Student: The target is a peptidase inhibitor family I36 protein from Saccharothrix: MKAVRTALCAVFAVLALTASTASTAHASAAPEPTCAVLAPYDFECVFVGVVKGRVFLDPVAQRATTQVYLGHSLFGWQKVAEATWPRSRVQAATCGTAFNHTACLYTDFNWSERFVSLRATYDEREIGNWRFTW

The starting minibinder is: MSLREQAAELERRLDRLESEMREIMNSAREEARERGIDPKTWEDYAPFITPEQYARYSRLTGEFVYAYVELGRVKARLA

Predicted complex (target, then binder):
Amino acid sequence: MKAVRTALCAVFAVLALTASTASTAHASAAPEPTCAVLAPYDFECVFVGVVKGRVFLDPVAQRATTQVYLGHSLFGWQKVAEATWPRSRVQAATCGTAFNHTACLYTDFNWSERFVSLRATYDEREIGNWRFTW
Amino acid sequence: MSLREQAAELERRLDRLESEMREIMNSAREEARERGIDPKTWEDYAPFITPEQYARYSRLTGEFVYAYVELGRVKARLA
């Protein structure tokens, strides 16, 4: 199970894995999340096994929806936050609380270059990041 | 302790923490199934989790995140 997740992360991150495996001599980056493109314009990452971030773009309406879940893939997810952002919103934070812990998803939208960068925290500790292109 | 040994210990800790979380969730699932419910989301499980189990689950998830992040740091140093 952990080996499959690790291998899946390595496989899906092949396009971006070289950046995540190219570490420096100082403090290491946060662990690599498990990420997928669920459908056109529908993106998901699971950070540290217990935080799920989802980003859905509506290019016709030029809006983005961000969602944060707490839980576990094996035991179920609880949606703890959701927000919708206009195209003009470059940086957004989406935060929710469950299990006496707060998870935040920080998104940097670049509609002109067609990418979104995700960064997640758990009780203010950074737990991973990822970038999607469309 | 070597980095490989640290990684192995952290993996065992993550397995133990996940197993303890699973014990709580399996108990809730068994109670749900006695009522004909097949739970899929956390909200489906929640009525079958006691306040004591919820507090324990909350602590276990916090410990899981700490261990997960630390394992990532150890693996980066091994790479």

Tutor: All structures and binding outcomes here are computed, not measured.

Student: With the starting binder as the template, what do E18->L, T61->K and Y68->M do? E18 hydrogen-bonds to target H72, T61 to target Y122, and Y68 touches target P31 and V48.

Tutor: Predicted affinity is far lower, with no reliable placement on the target. Losing hydrogen bonds and an aromatic ring may contribute.

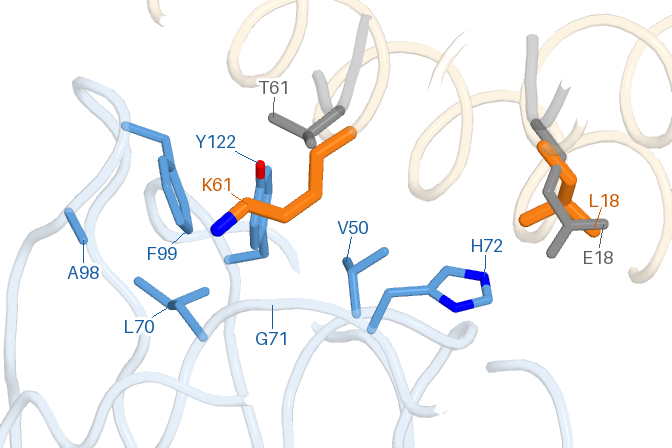
E18->L and T61->K overlaid on the template, old side chains gray and new orange, with target residues including H72 and Y122 blue. The close-ups each come from a single predicted structure, whose polar contacts are dashed; only those that persist from model to model count as bonds in the text.

Student: What about E18->K, R22->S and V65->D? The originals touch target H72, F75, and V48 with Y122, respectively.

Tutor: This mutant has much lower predicted affinity. Its pose is uncertain, but aspartate probably suits valine's hydrophobic site poorly.

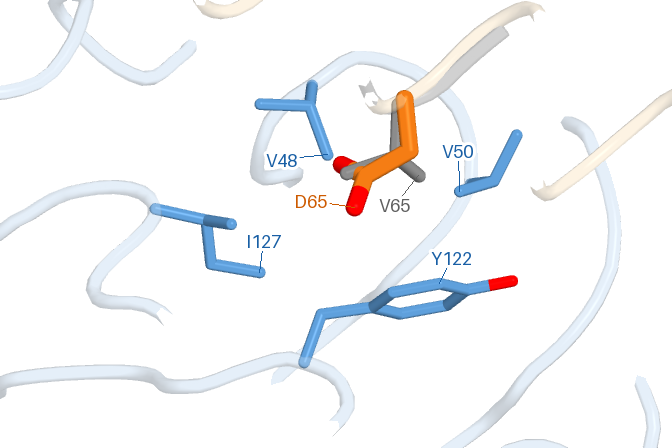
V65->D overlaid near target V48 and Y122.

Student: And T41->F, S58->M and F64->G? T41 grazes target G76 and W77, S58 hydrogen-bonds to target F99 and H101, and F64 covers target V50.

Tutor: Far lower predicted affinity, and no dependable pose. Methionine may crowd serine's site, while glycine removes packing and can weaken a helix.

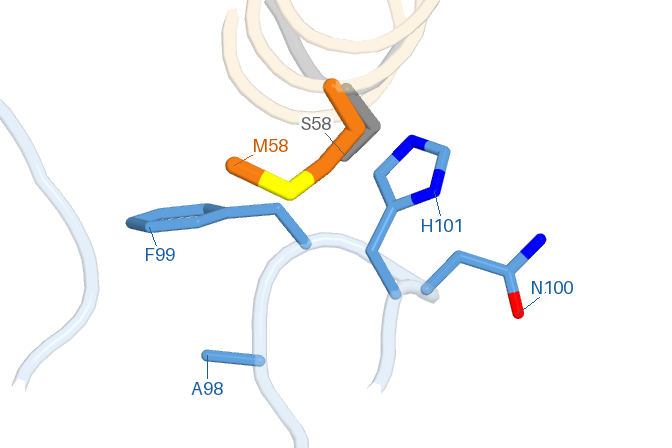
S58->M overlaid near target F99 and H101.

Student: How do R22->Y, E43->D, Y45->W and V65->D fare? On the target, R22 and, faintly, Y45 touch F75, E43 meets Q78, and V65 meets V48 and Y122.

Tutor: Predicted affinity ends up much lower. No trustworthy contacts emerge, though buried charge at binder position 65 is again a suspect.

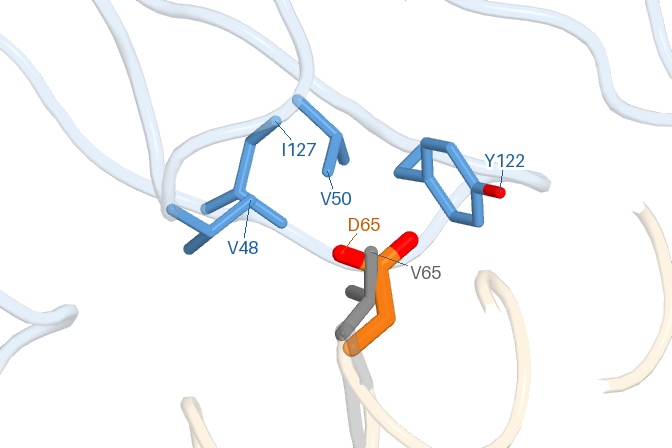
V65->D overlaid beside target V48, V50 and Y122.

Student: What of E18->K, M25->I and F64->Y, whose originals touch target H72, F75 and V50, respectively?

Tutor: Predicted affinity is lower. K18 touches target H72 and L74 without the hydrogen bond, I25 keeps target F75, and Y64 adds target H72. Binder Y66 leaves target R125. The losses may outweigh the gains, but no replacement is isolated.

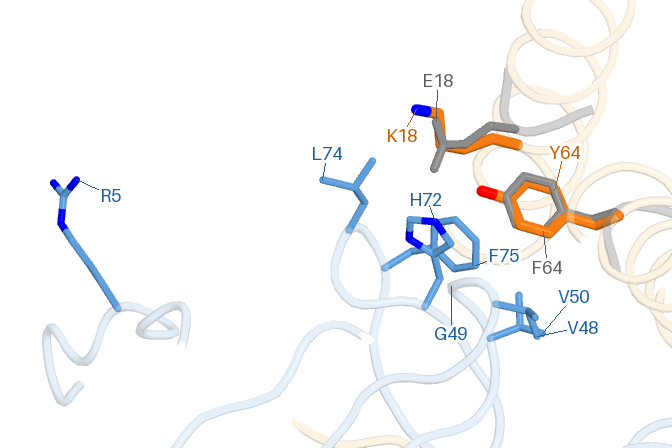
E18->K and F64->Y near target V50, H72 and L74.

Student: And D15->N, R22->A, V65->L and K75->R? D15 and K75 lack steady contacts, R22 touches target F75, and V65 target V48 and Y122.

Tutor: They give far lower predicted affinity and no settled pose. Leucine is hydrophobic too, so shape may matter at binder position 65.

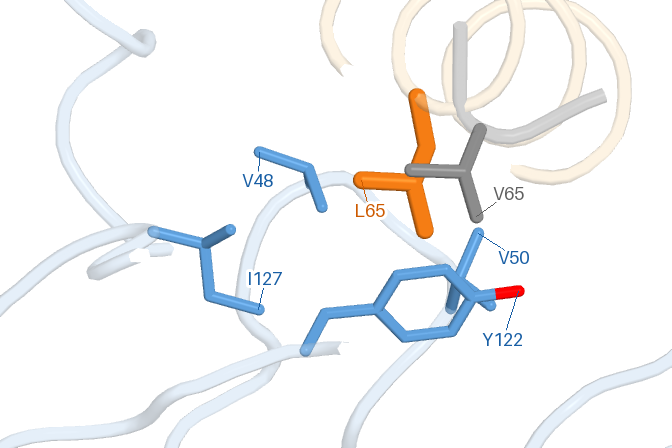
V65->L near target V48 and Y122.

Student: What about R22->K, Y57->W, S58->D and Y66->F? On the target, R22 touches F75, Y57 spans F75 and F99, S58 bonds to F99 and H101, and Y66 meets R125.

Tutor: Affinity is predicted to be much lower. Placement is unclear, but aspartate cannot normally donate a side-chain hydrogen bond as serine does, and tryptophan may be too bulky.

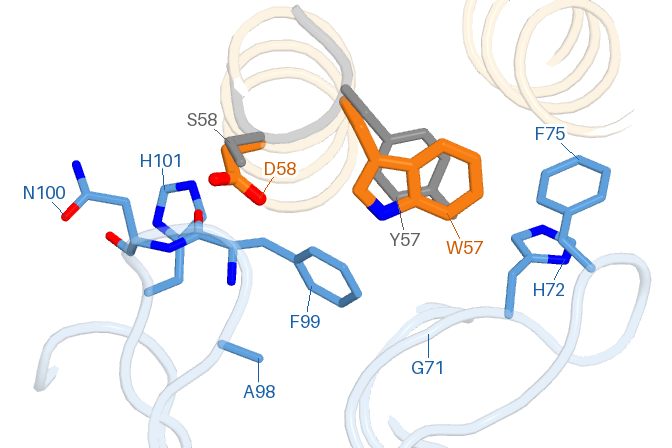
S58->D and Y57->W overlaid near target F75, F99 and H101.

Student: And E11->Y, T41->K and F64->V? E11 has no steady partner, T41 brushes target G76 and W77, and F64 covers target V50.

Tutor: Predicted affinity is far lower. Y11 and K41 make no lasting contact, V64 only skims target V48 and V50, and binder Y68 loses target P31. Valine seems too short here.

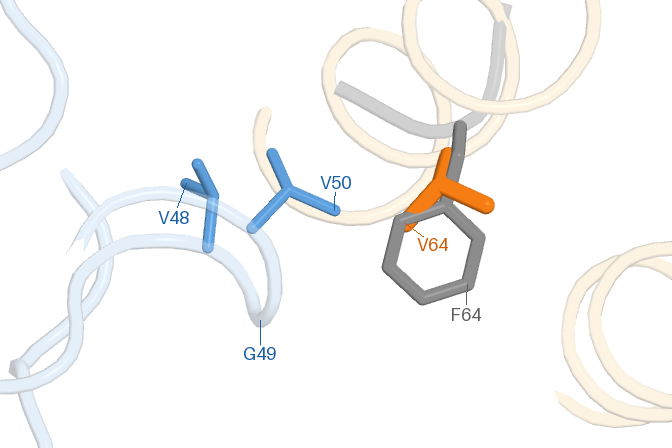
F64->V near target V48, G49 and V50.

Student: What follows from M21->A, S58->K, V65->I and Y68->I? On the target, M21 touches F75, S58 meets F99 and H101, V65 meets V48 and Y122, and Y68 meets P31 and V48.

Tutor: A much lower predicted affinity, without a credible pose. Lost packing or crowding by lysine could be responsible.

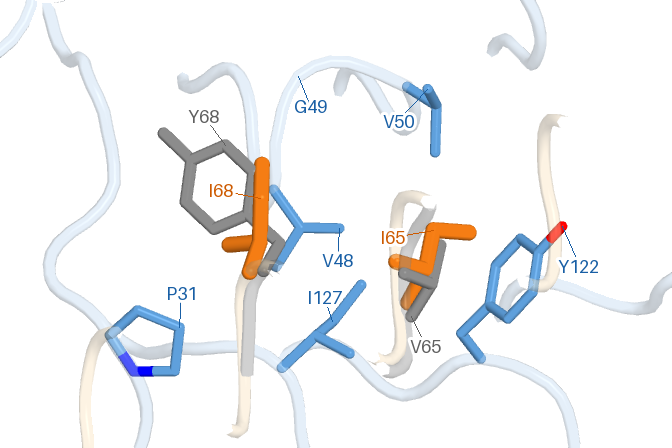
V65->I and Y68->I overlaid near target P31, V48 and Y122.

Student: And S58->R, V65->I and Y68->S, at three of those same sites?

Tutor: Again predicted affinity is far lower, with placement unresolved. Keeping binder M21 is not enough, which suggests trouble among these three positions.

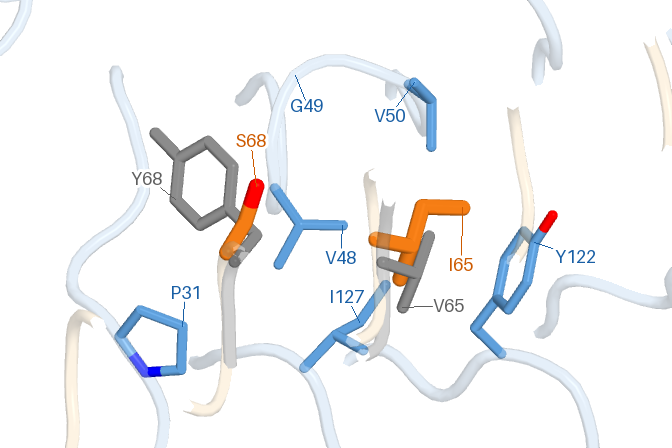
V65->I and Y68->S overlaid near target P31, V48 and Y122.

Student: What about R29->K, W42->L and G62->D? R29 lacks a steady contact, W42 touches target Q78 and F99, and G62 grazes target H101 and Y122.

Tutor: Predicted affinity is higher, and this mutant becomes the template. K29 hydrogen-bonds to target F75's backbone, and D62 to target Y122, despite the like charge of target D123 nearby. L42 loses contact, but binder D44 and Y45 gain hydrogen bonds to target Q78. Together, these bonds may explain the gain.

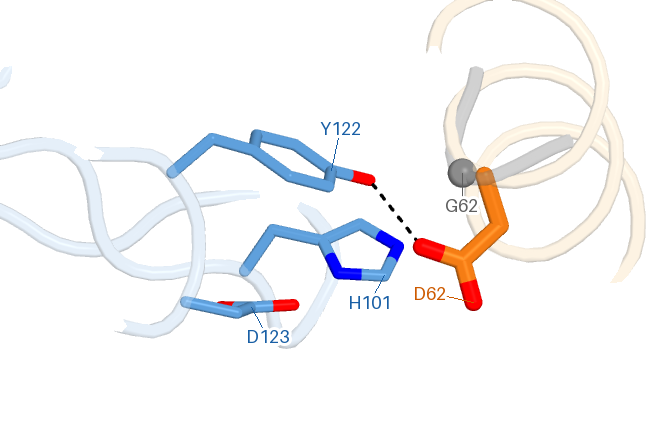
G62->D near target H101, Y122 and D123.

Student: And K29->R, Y54->M and Y68->E? K29 bonds to the target backbone at F75, Y54 at F99 and N100, while Y68 touches target P31, V48 and G49.

Tutor: Against the new template, predicted affinity is lower. R29 keeps its bond, but M54 merely rests against target F99, and E68 retains only target V48. The tyrosines' bonding and reach are probably missed.

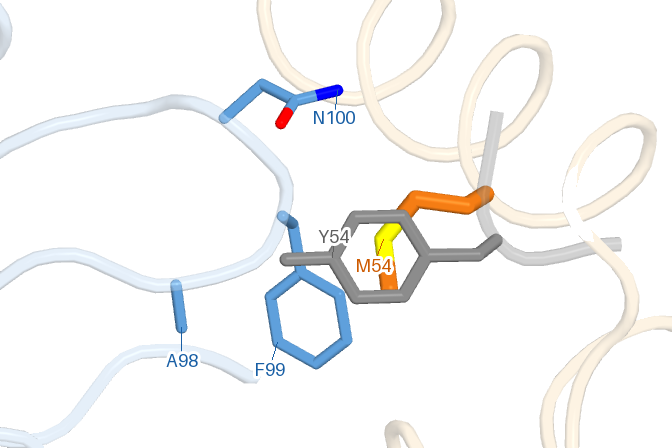
Y54->M near target F99 and N100.

Student: How about A46->T, Y57->F, T61->L and G72->S? A46 and G72 lack steady contacts, Y57 touches target F75 and F99, and T61 target H101 and Y122.

Tutor: This mutant has higher predicted affinity and becomes the template. On the target, T46 reaches F99, F57 keeps both partners, L61 spans V50, F99 and H101, and S72 meets P31. Binder E43 gains backbone hydrogen bonds with target Q78 and K79. Fuller coverage of hydrophobic surface plausibly helps, though no replacement is isolated.

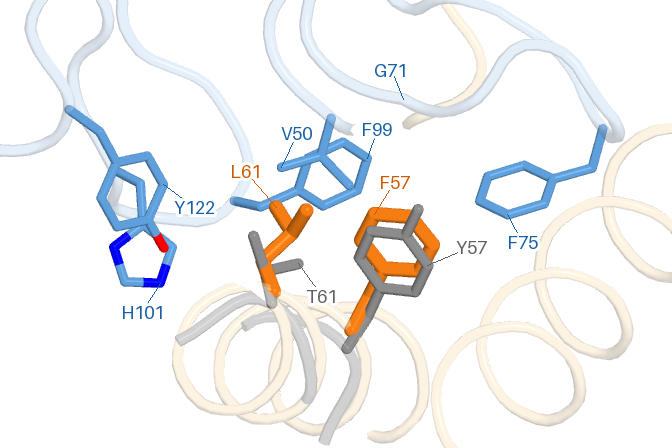
T61->L and Y57->F near target V50, F75, F99 and H101.

Student: And F57->A, S58->G, D62->E and V65->M? On the target, F57 touches F75 and F99, S58 bonds to F99 and H101, D62 meets H101 and Y122, and V65 meets V48 and Y122.

Tutor: Predicted affinity is far lower. G58 loses the bond to target F99 and E62 the one to target Y122, although M65 adds target V50. A57 keeps its partners but presumably covers them less, compounding those losses.

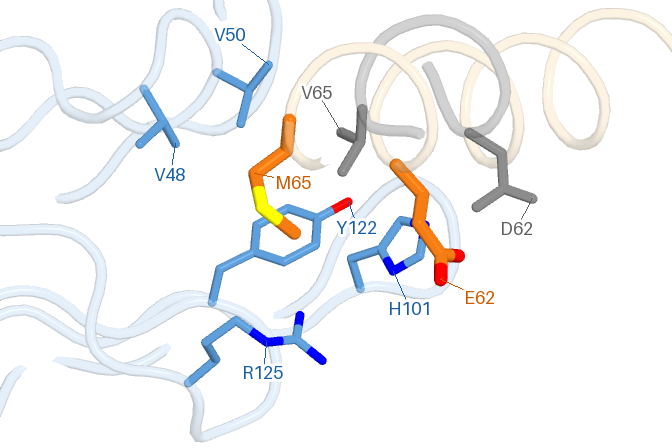
V65->M and D62->E near target V48, H101 and Y122.

Student: What of K29->A, E43->Y and T46->I? K29 bonds to target F75, E43 bonds to target Q78 and K79, also salt-bridging the latter, and T46 touches target F99.

Tutor: Lower predicted affinity results. A29 and Y43 lose contact, I46 keeps target F99, and binder D44 and Y45 lose their bonds to target Q78. This polar network probably helps anchor the binder.

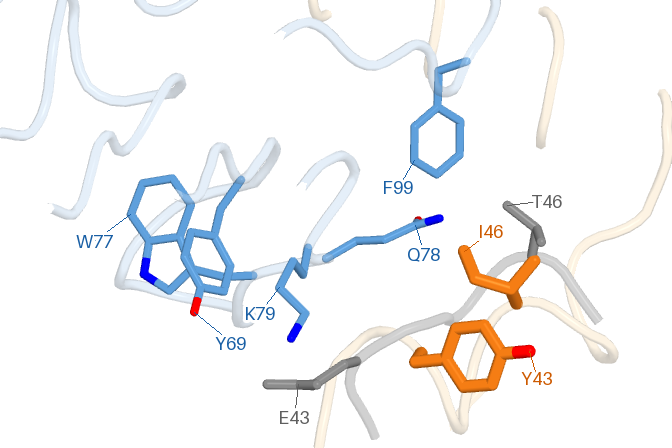
E43->Y and T46->I near target Q78, K79 and F99.

Student: And R22->L, Y45->V, F64->Y and Y66->W? The originals touch target F75, Q78, G49 with V50, and R125, respectively.

Tutor: Predicted affinity is about unchanged, so the template stays. L22 keeps its contact, V45 its backbone bond, and Y64 gains a hydrogen bond to target H72. W66 only brushes target R125, and binder E43 loses its backbone bonds. Gains and losses may cancel.

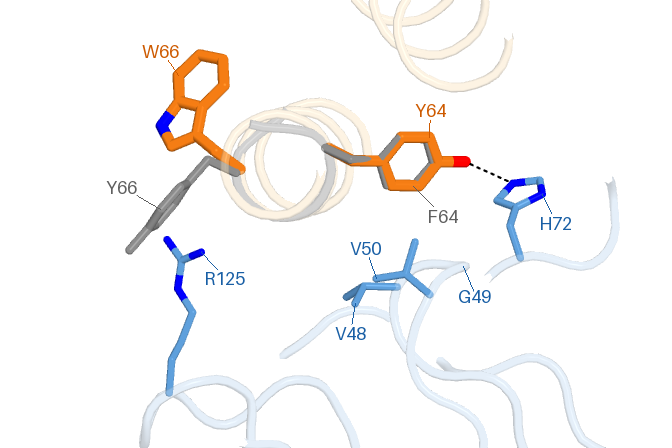
F64->Y and Y66->W near target V50, H72 and R125.

Student: What about R22->F, Y54->F, V65->K and V69->A? On the target, R22 touches F75, Y54 bonds to F99 and N100, V65 meets V48 and Y122, and V69 meets P31.

Tutor: Much lower predicted affinity, with no reliable pose. Burying lysine and removing tyrosine's hydroxyl are both plausible costs.

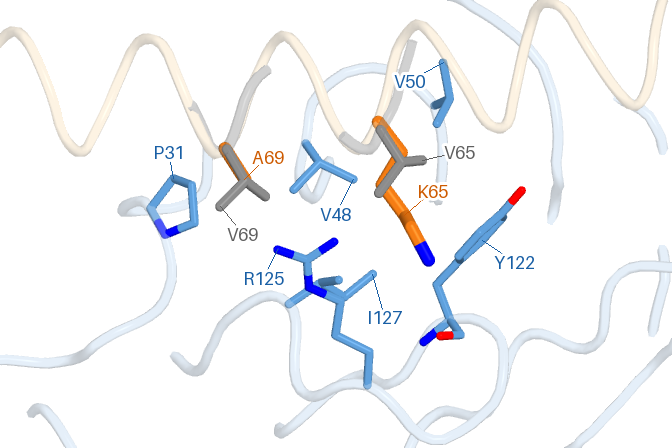
V65->K and V69->A overlaid near target P31, V48 and Y122.

Student: And E18->K, M21->L and R22->M? E18 touches target H72 and L74, the others target F75.

Tutor: Predicted affinity hardly moves, and the template stays. Each replacement keeps the same partners, suggesting this edge accepts various long side chains.

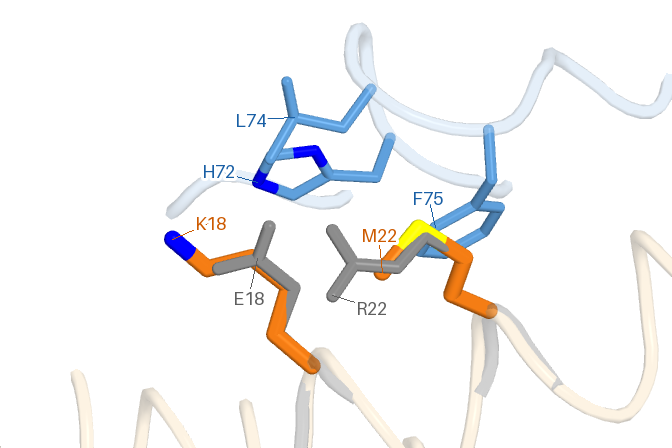
E18->K and R22->M near target H72, L74 and F75.

Student: How do R22->D, E43->D, L61->G and V65->T fare? On the target, R22 touches F75, E43 holds Q78 and K79, L61 spans V50, F99 and H101, and V65 meets V48 and Y122.

Tutor: Predicted affinity is far lower, and the contacts are uncertain. Glycine may leave a cavity, threonine adds polarity at a hydrophobic site, and aspartate may fall short of target K79.

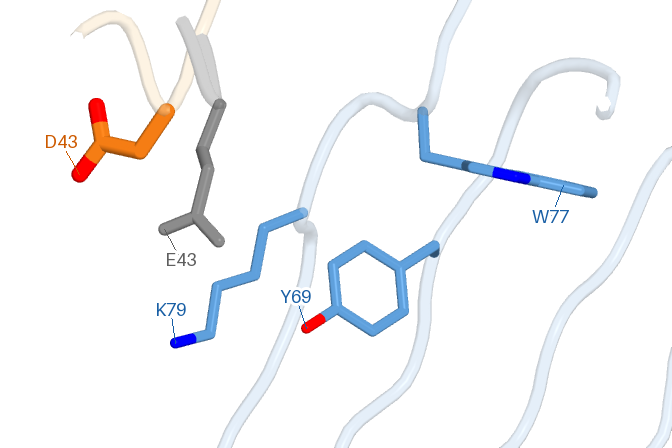
E43->D overlaid near target Y69, W77 and K79.

Student: Which design is best overall?

Tutor: The template carrying R29->K, W42->L, G62->D, A46->T, Y57->F, T61->L and G72->S, with far higher predicted affinity than the start: MSLREQAAELERRLDRLESEMREIMNSAKEEARERGIDPKTLEDYTPFITPEQYARFSRLLDEFVYAYVELSRVKARLA

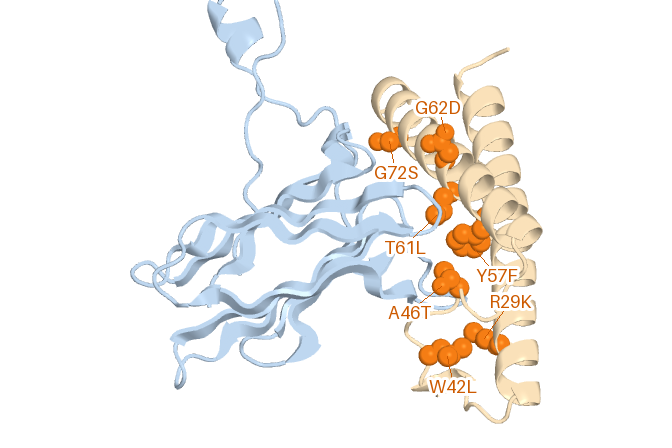
The final complex, target pale blue and binder pale orange, with changed side chains as orange spheres.

Student: What does this target want from a binder?

Tutor: The predictions favor hydrophobic coverage: aromatic binder F57 against target F75 and F99, aliphatic L61 between target V50 and F99, compact V65 against target V48 and Y122, and rings at binder positions 64 and 68 over target V50, V48 and P31. They also favor hydrogen bonds from binder K29, Y54, S58, D62 and loop residues 43 to 45, with E43 paired to target K79. Binder positions 18, 21 and 22 look more forgiving.

Because replacements come in groups, individual roles remain inferences. Still, every mutant altering binder S58 or V65 has far lower predicted affinity. The predictions favor keeping both, and avoiding small side chains at binder positions 57, 61, 64 and 68 or charges on the hydrophobic patch.